User: A phenylalanine followed by two prolines marks a site on a bacterial SnoaL-like domain-containing protein. What does a nanobody need there?

Target: MTSKTPAAEPNDLGKYFIERANAGDVDGLVALYEPDAVLAFPPGNLATGHAEIREVYEQFLAAAPVLTPGRQHPVLVSNDLALTASTLTTGEVAVEIARRQPDGTWLWTLDQPVLIP

Starting nanobody: EVQLVESGGGLVKPGGSLRLSCAASGFTLYFYVMAWFRQAPGKEREFVSKIEILSLPEYADSVKGRFTISRDNAKNSLYLQMNSLRAEDTAVYYCARRKSHKSPDDYIWGQGTLVTVSS

The predicted pose of the binder on its target:
């Protein structure tokens, strides 16, 4: 069973990421991204598009991670783009660019989850 | 197939330095808890250091301040920088990967690399 609930606000993406990662929901994680999105994860690796992003998250979830929500920073919105950022409980910073879709929901188009490796 | 291959062991004088390497294959090292253990002759294998995503590295008290664990994600490799070596650091050093977060005491082991600290 996969969650496909769309993000009504940019910061919903980060909340869904934590929930879906902890649930082992790889389809739900990939669904947070635009089809041509770029993910810089793990550090030093670029995944472009859903197929490559899925491969990254399949390996990530195989380790059975347990993620704790961090502190979400105020969203910066300009036109159809939003900058979202979180400081994790360990002090690491994740930064993403989300894009407003035609239906008004949001997807990540650029994702740098370990800004300072 | 998951493999861990250690290298960099050798003979070194007290006070010296040595850098151990562990080349990982068959998995993405960054996503797992990676650790160094060591086993001196006639003793039980003991924890040395570990590194994992979203956590500060941990060290056994006996090596804090002298040893540094690190990783290079592009090379899929784990390292242990050992400084200020002492005779009691003599051991076979093992690279280890925790099998999963849900199995915290289960590890996959390399074959080990010998470090001898001797005058």
């Amino acid at each position: 069973m996969t969650s496909k609930t769309p993000a009504a606000e940019p910061n919903d993406l980060g909340k869904y990421f934590i929930e879906r990662a902890n649930a082992g929901d790889v389809d739900g994680l990939v669904a947070l991204y635009e089809p041509d999105a770029v993910l810089a994860f793990p550090p030093g690796n670029l995944a472009t598009g859903h197929a490559e992003i899925r491969e990254v998250y399949e390996q990530f979830l195989a380790a059975a991670p347990v993620l704790t929500p961090g502190r979400q920073h105020p969203v910066l919105v300009s036109n159809d783009l939003a900058l979202t950022a979180s400081t994790l409980t360990t002090g690491e910073v994740a930064v993403e660019i989300a894009r407003r879709q035609p239906d008004g929901t949001w997807l990540w188009t650029l994702d740098q989850p370990v800004l300072i490796p | 197939e998951v493999q861990l291959v250690e290298s960099g062991g050798g003979l070194v004088k007290p006070g010296g330095s040595l850098r151990l390497s562990c080349a990982a294959s068959g998995f993405t090292l960054y996503f797992y808890v990676m650790a160094w253990f060591r086993q001196a002759p006639g003793k039980e294998r003991e924890f040395v250091s570990k590194i994992e995503i979203l956590s500060l590295p941990e060290y056994a008290d006996s090596v804090k301040g002298r040893f540094t664990i690190s990783r290079d994600n592009a090379k899929n490799s784990l390292y242990l920088q050992m400084n200020s070596l002492r005779a009691e650091d003599t051991a076979v050093y093992y690279c280890a990967r925790r099998k999963s977060h849900k199995s915290p005491d289960d590890y996959i082991w390399g074959q080990g690399t010998l470090v001898t600290v001797s005058s």

Expert: All structures and outcomes here are computed, with binding judged from modelled interfaces rather than measured. Numbering is sequential along each chain. Each trial mutates the reference, the best nanobody so far.

User: What do Thr28→Arg and Tyr30→Ile in CDR1 do with Ser100→Arg in CDR3?

Expert: The variant comes out far behind in the prediction. In the reference, Thr28 hydrogen-bonds to target Gln59, Tyr30 rests on target Phe41, Pro42 and Pro43, and Ser100 grazes target Ala63. The variant cannot be placed reliably, and no single mutation can be blamed.

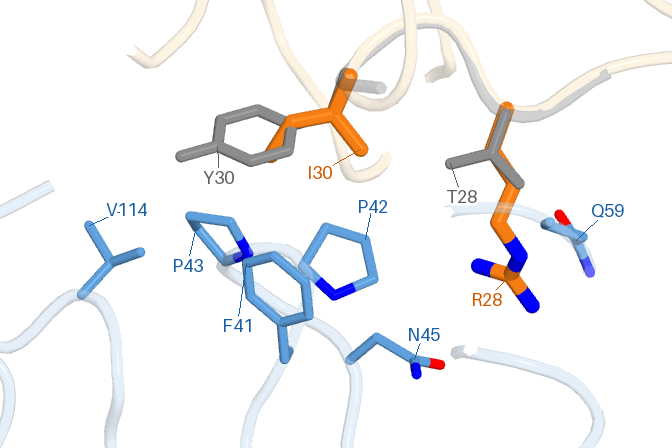
Tyr30→Ile and Thr28→Arg overlaid on the reference pose near target Phe41, Pro42 and Gln59, with old side chains gray, new ones orange and target residues blue. Dashes in these pictures mark polar contacts in a single prediction; the discussion ignores those that don't recur across predictions.

User: And Thr28→Ser alone?

Expert: It falls behind in the prediction. Serine loses the hydrogen bond and only brushes target Pro42 and Gln59. Threonine's methyl group may help fill the space or orient the hydroxyl.

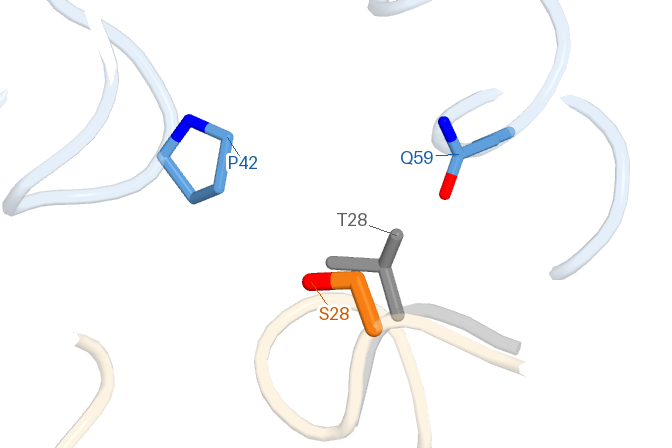
Thr28→Ser beside target Pro42 and Gln59.

User: What about Tyr30→Arg?

Expert: The prediction puts it far behind, with no dependable binding pose. A flexible, charged chain is probably a poor substitute for a ring against the target's nonpolar Phe41, Pro42 and Pro43.

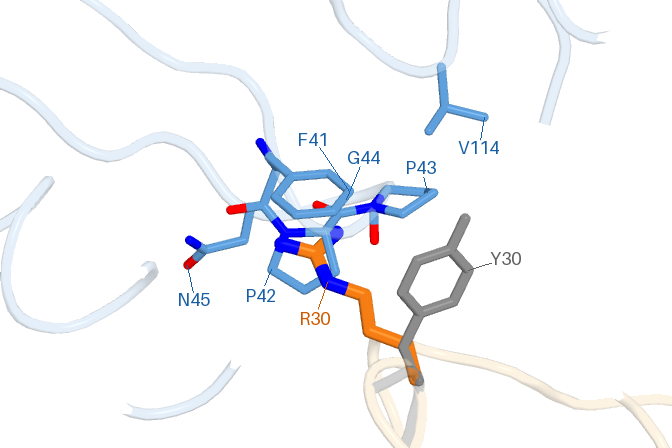
Tyr30→Arg overlaid on the reference pose near target Phe41, Pro42 and Pro43.

User: How do Thr28→Leu and Tyr32→Phe in CDR1 fare with Leu54→His in CDR2?

Expert: They come out about level and are not kept. Leu28 packs against target Pro42 and Gln59, with a backbone hydrogen bond to the latter. Phe32 adds target Ala62 to the Ala63 contact, and binder Phe31 gains target Val56. His54 contacts and hydrogen-bonds to target Thr90 but gives up leucine's packing against Leu88 and Glu92. Gains and losses may cancel.

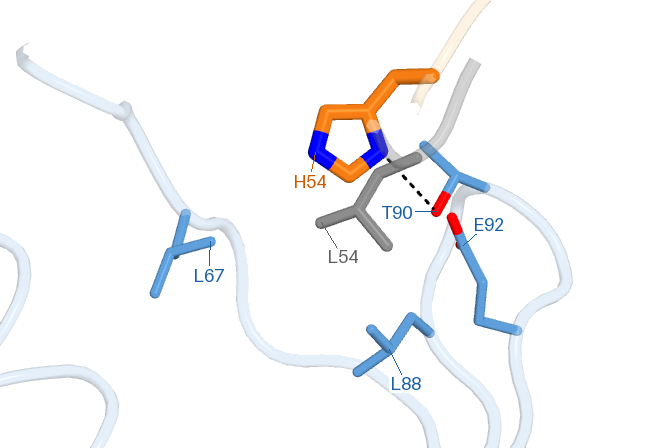
Leu54→His among target Leu88, Thr90 and Glu92.

User: What does Thr28→Phe do?

Expert: It is roughly even in the prediction, so threonine stays. The ring reaches target Pro42, Asn45, Val56 and Gln59, and the hydrogen bond to Gln59 now involves backbone. Touching more residues brings no evident advantage here.

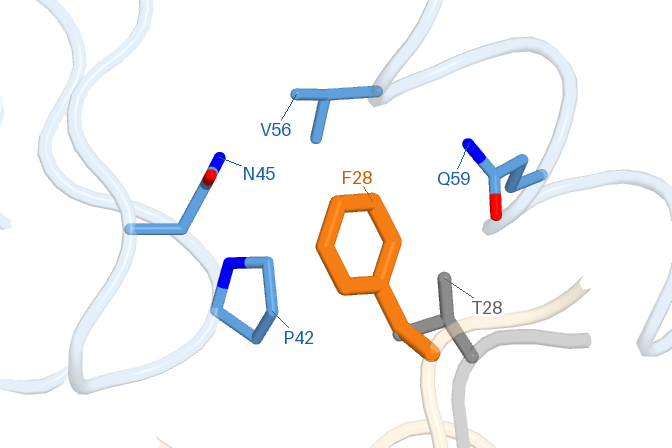
Thr28→Phe beside target Pro42, Asn45, Val56 and Gln59.

User: And Lys102→Arg in CDR3?

Expert: It comes out ahead in the prediction and becomes the reference. Lysine simply lies against target Ala64. Arginine packs against Ala64 and Val66 and hydrogen-bonds to the target backbone at Asn22, Ala64 and Pro65. The charge is unchanged, so the gain likely comes from the guanidinium group, which can reach several carbonyl oxygens at once.

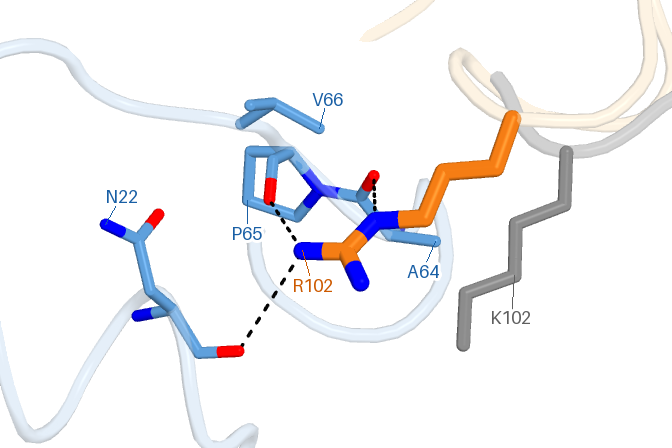
Lys102→Arg beside target Asn22, Ala64, Pro65 and Val66.

User: What happens with Arg102→Gln?

Expert: That lands behind in the prediction. Arginine's hydrogen bonds and packing disappear, and glutamine makes no lasting contact. Its amide can donate hydrogen bonds too, but the chain is probably too short.

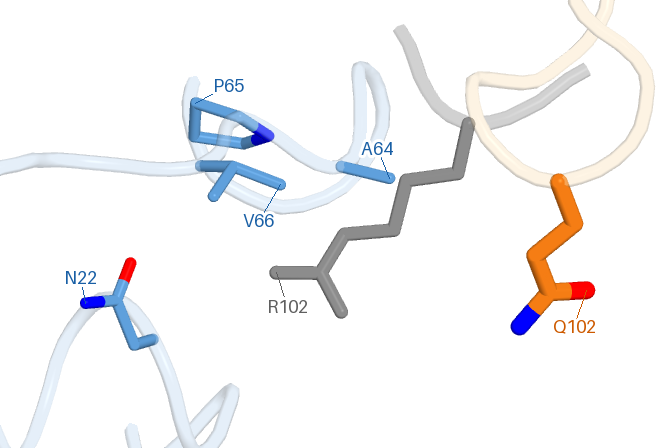
Arg102→Gln near target Asn22, Ala64 and Pro65.

User: How about Thr28→Leu and Phe31→Asn in CDR1, plus His101→Leu in CDR3?

Expert: Together they come out far behind, without a trustworthy pose. In the reference, Phe31 nestles among target Phe41, Pro42, Gln59 and Phe60, while His101 lies along target Ala63 to Pro65. Losing either ring could be costly, but this trial cannot separate the mutations.

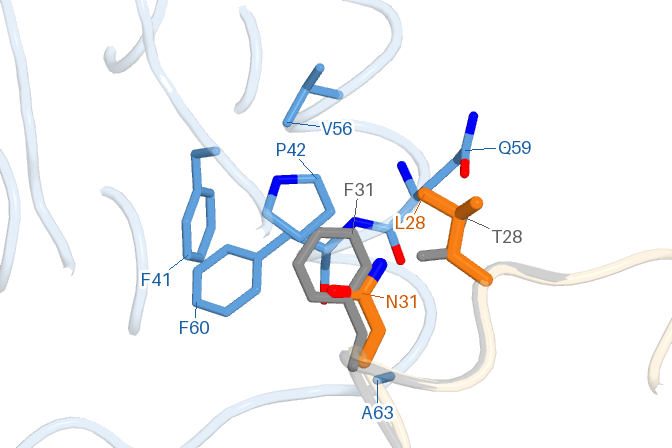
Phe31→Asn and Thr28→Leu overlaid on the reference pose near target Phe41, Gln59 and Phe60.

User: And Tyr32→Ile, His101→Phe and Arg102→Gln?

Expert: This set also trails far behind, and its placement is uncertain. All three original residues hold the target's stretch from Ala63 to Val66. Gln102 is already unfavorable alone, and the other mutations may add to that loss.

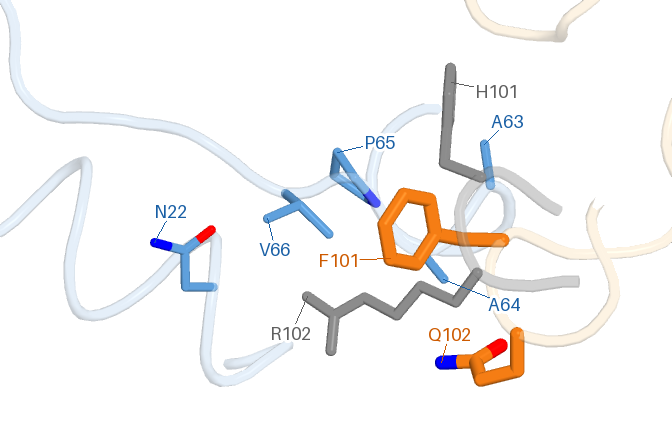
His101→Phe and Arg102→Gln overlaid on the reference pose along target Ala63 to Val66.

User: What does His101→Met do by itself?

Expert: It drops far behind in the prediction. Histidine packs along target Ala63 to Pro65, and its backbone hydrogen-bonds to that of Ala63. Methionine retains only the Ala64 contact, and binder Arg102 loses its hydrogen bonds too. His101 therefore seems to position the loop for its neighbor.

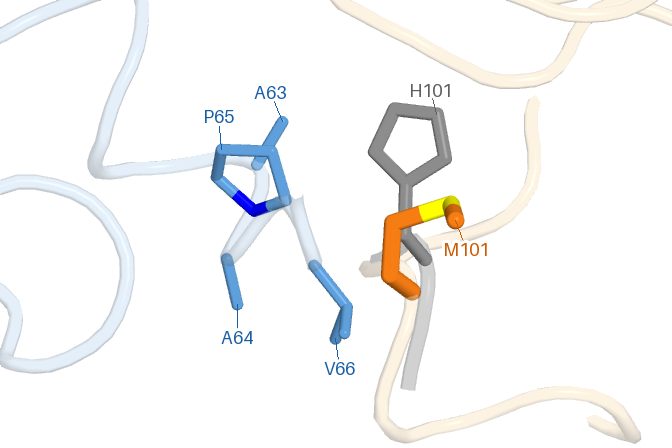
His101→Met beside target Ala63, Ala64 and Pro65.

User: How does Tyr30→Arg fare now that Arg102 is present?

Expert: Again it comes out far behind, with no reliable pose. The added CDR3 bonds apparently cannot make up for removing the ring from target Phe41, Pro42 and Pro43.

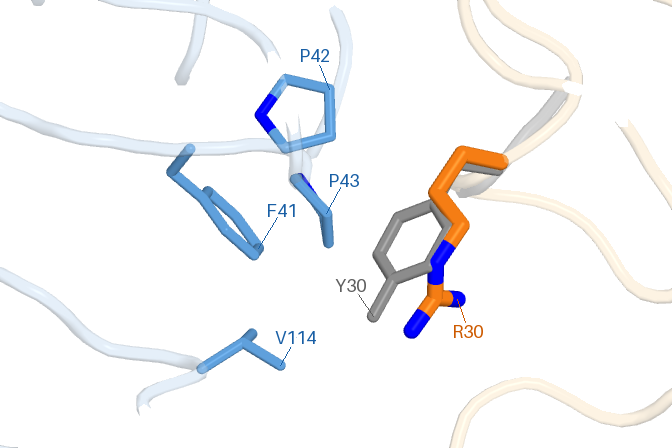
Tyr30→Arg overlaid on the reference pose beside target Phe41, Pro42, Pro43 and Val114.

User: What about Phe31→Met, Tyr32→Lys and Ser100→Ile?

Expert: The prediction leaves them far behind and settles on no convincing complex. The variant removes the rings facing target Phe41, Phe60 and Ala63, and adds bulk where serine skims Ala63 and Ala64. Each mutation's share is unresolved.

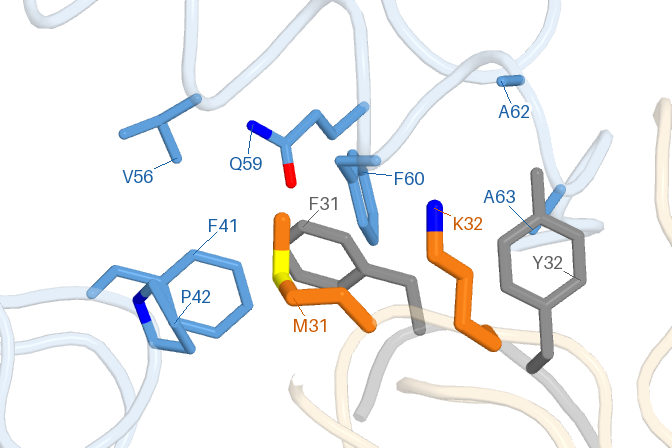
Phe31→Met and Tyr32→Lys near target Phe41, Phe60 and Ala63.

User: And Leu54→Gln in CDR2?

Expert: It comes out far ahead in the prediction and joins Arg102 in the reference. Leucine lies against target Leu88, Thr90 and Glu92. Glutamine keeps Leu88, picks up Leu67 and hydrogen-bonds to the target backbone at Thr68. Its amide plausibly anchors the loop in a way a hydrocarbon side chain cannot.

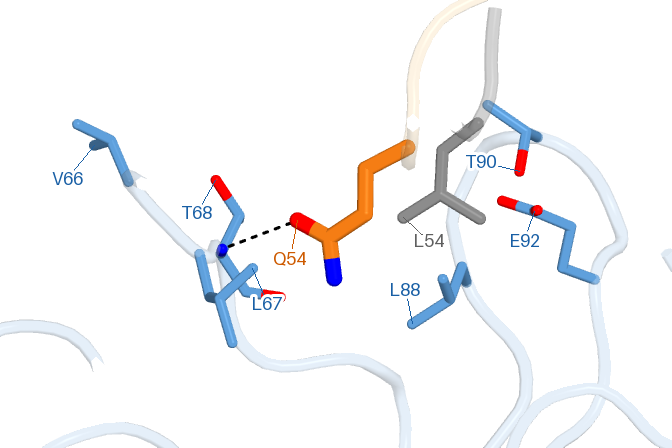
Leu54→Gln among target Leu67, Thr68 and Leu88.

User: What happens with Phe31→Val?

Expert: The variant finishes far behind, with no credible pose. Valine is hydrophobic too, but probably too small to fill the ring's place among target Phe41, Pro42, Gln59 and Phe60.

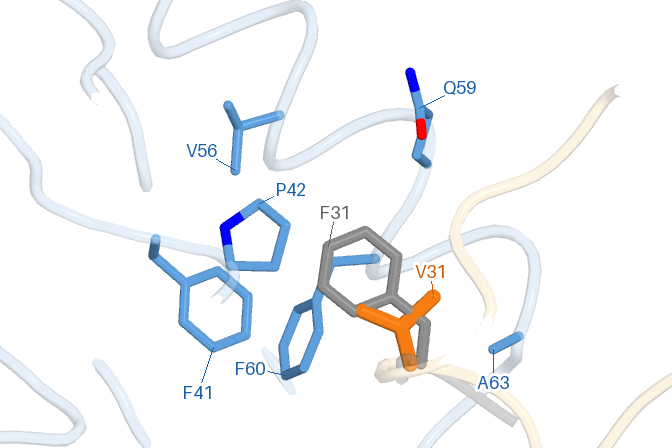
Phe31→Val near target Phe41, Pro42, Gln59 and Phe60.

User: And Thr28→Ile?

Expert: It comes out about level in the prediction, leaving the reference unchanged. Packing against target Gln59 replaces the hydrogen bond to it, apparently an even trade.

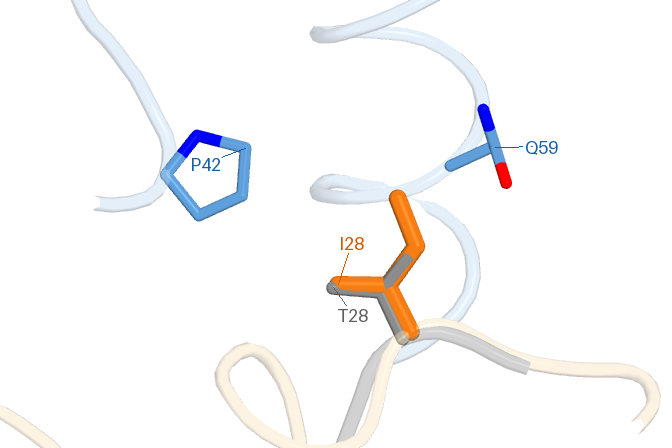
Thr28→Ile beside target Pro42 and Gln59.

User: What if Thr28→Ile comes with Ser100→Thr and Asp105→Gly in CDR3?

Expert: The combination moves ahead in the prediction, and all three enter the reference. Ile28 exchanges the hydrogen bond for packing against target Pro42 and Gln59. Thr100 settles against target Ala63 and Ala64, which serine only grazes. Binder position 105 makes no consistent contact before or after. Since Ile28 alone is neutral, the CDR3 mutations probably contribute, though neither is isolated.

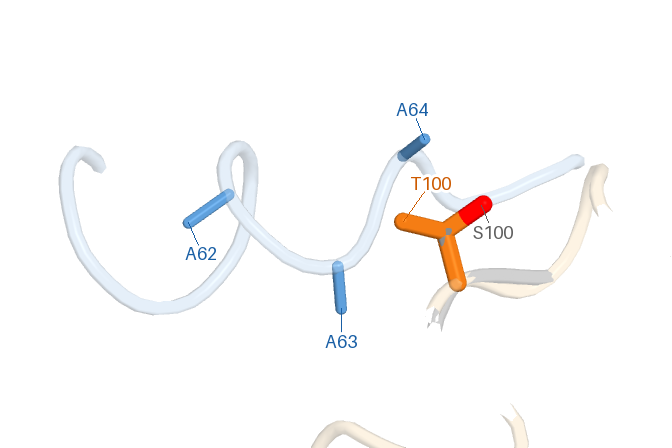
Ser100→Thr beside target Ala62, Ala63 and Ala64.

User: How does Thr100→Ile compare?

Expert: It comes out far behind in the prediction. Both residues pack against target Ala63 and Ala64, so the contacts do not explain the loss. The missing hydroxyl or the extra bulk might matter.

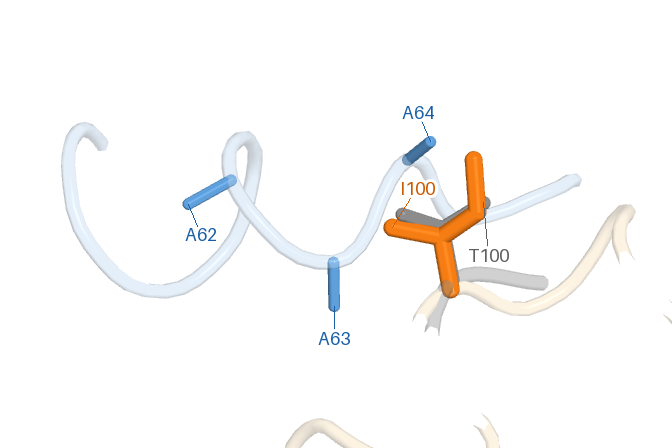
Thr100→Ile beside target Ala62, Ala63 and Ala64.

User: And Phe31→Trp and Arg102→Gln, with Ser55→Thr in CDR2?

Expert: They fall far behind, and the modelled pose is unreliable. Tryptophan may crowd phenylalanine's place by target Phe41 and Phe60, while Gln102 is unfavorable even alone. Ser55 only skims target Thr90, and the effect of replacing it is unknown.

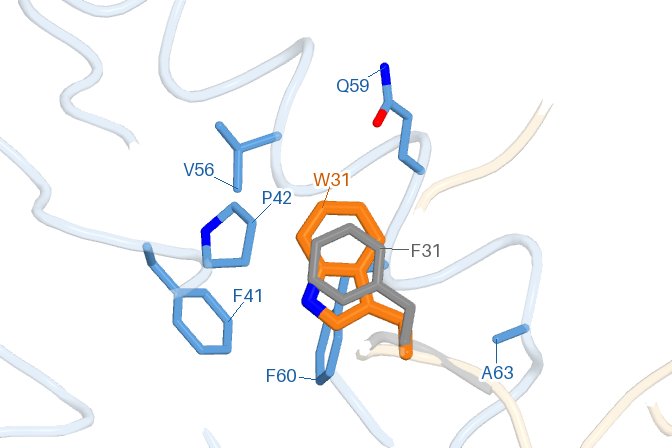
Phe31→Trp near target Phe41, Pro42 and Phe60.

User: Which design is best overall?

Expert: The nanobody carrying Thr28→Ile, Leu54→Gln, Ser100→Thr, Lys102→Arg and Asp105→Gly. It comes out far ahead of the start in the prediction, with a confidently modelled interface.

Final nanobody: EVQLVESGGGLVKPGGSLRLSCAASGFILYFYVMAWFRQAPGKEREFVSKIEIQSLPEYADSVKGRFTISRDNAKNSLYLQMNSLRAEDTAVYYCARRKTHRSPGDYIWGQGTLVTVSS

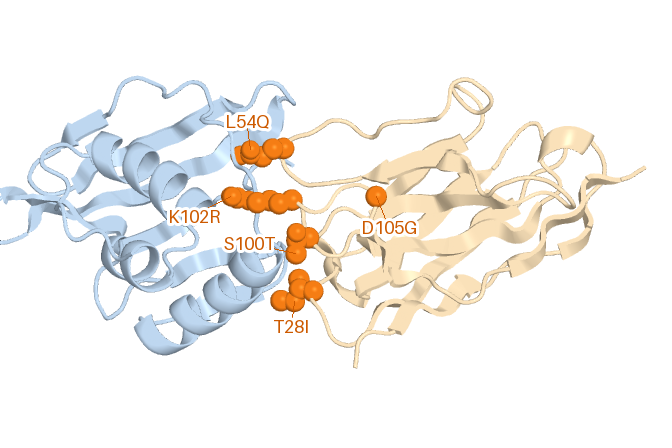
The final complex, with the target pale blue, the binder pale orange and side chains that differ from the start as orange spheres.

User: So what does this target want from a binder?

Expert: The predictions favor aromatic rings on its nonpolar patch, with binder Tyr30 against target Phe41, Pro42 and Pro43, and binder Phe31 against target Phe41 and Phe60. They also favor long polar side chains that reach its backbone: binder Gln54 to target Thr68, and binder Arg102 to target Asn22, Ala64 and Pro65.

Around target Ala63, the preferred binder keeps Tyr32, His101 and a small hydroxyl-bearing residue at 100, threonine in the best design. Binder position 28 is more tolerant, accepting threonine, isoleucine or phenylalanine.

For predicted binding, the residues to avoid in the nanobody are serine at 28, arginine at 30, valine at 31, isoleucine at 100, methionine at 101 and glutamine at 102.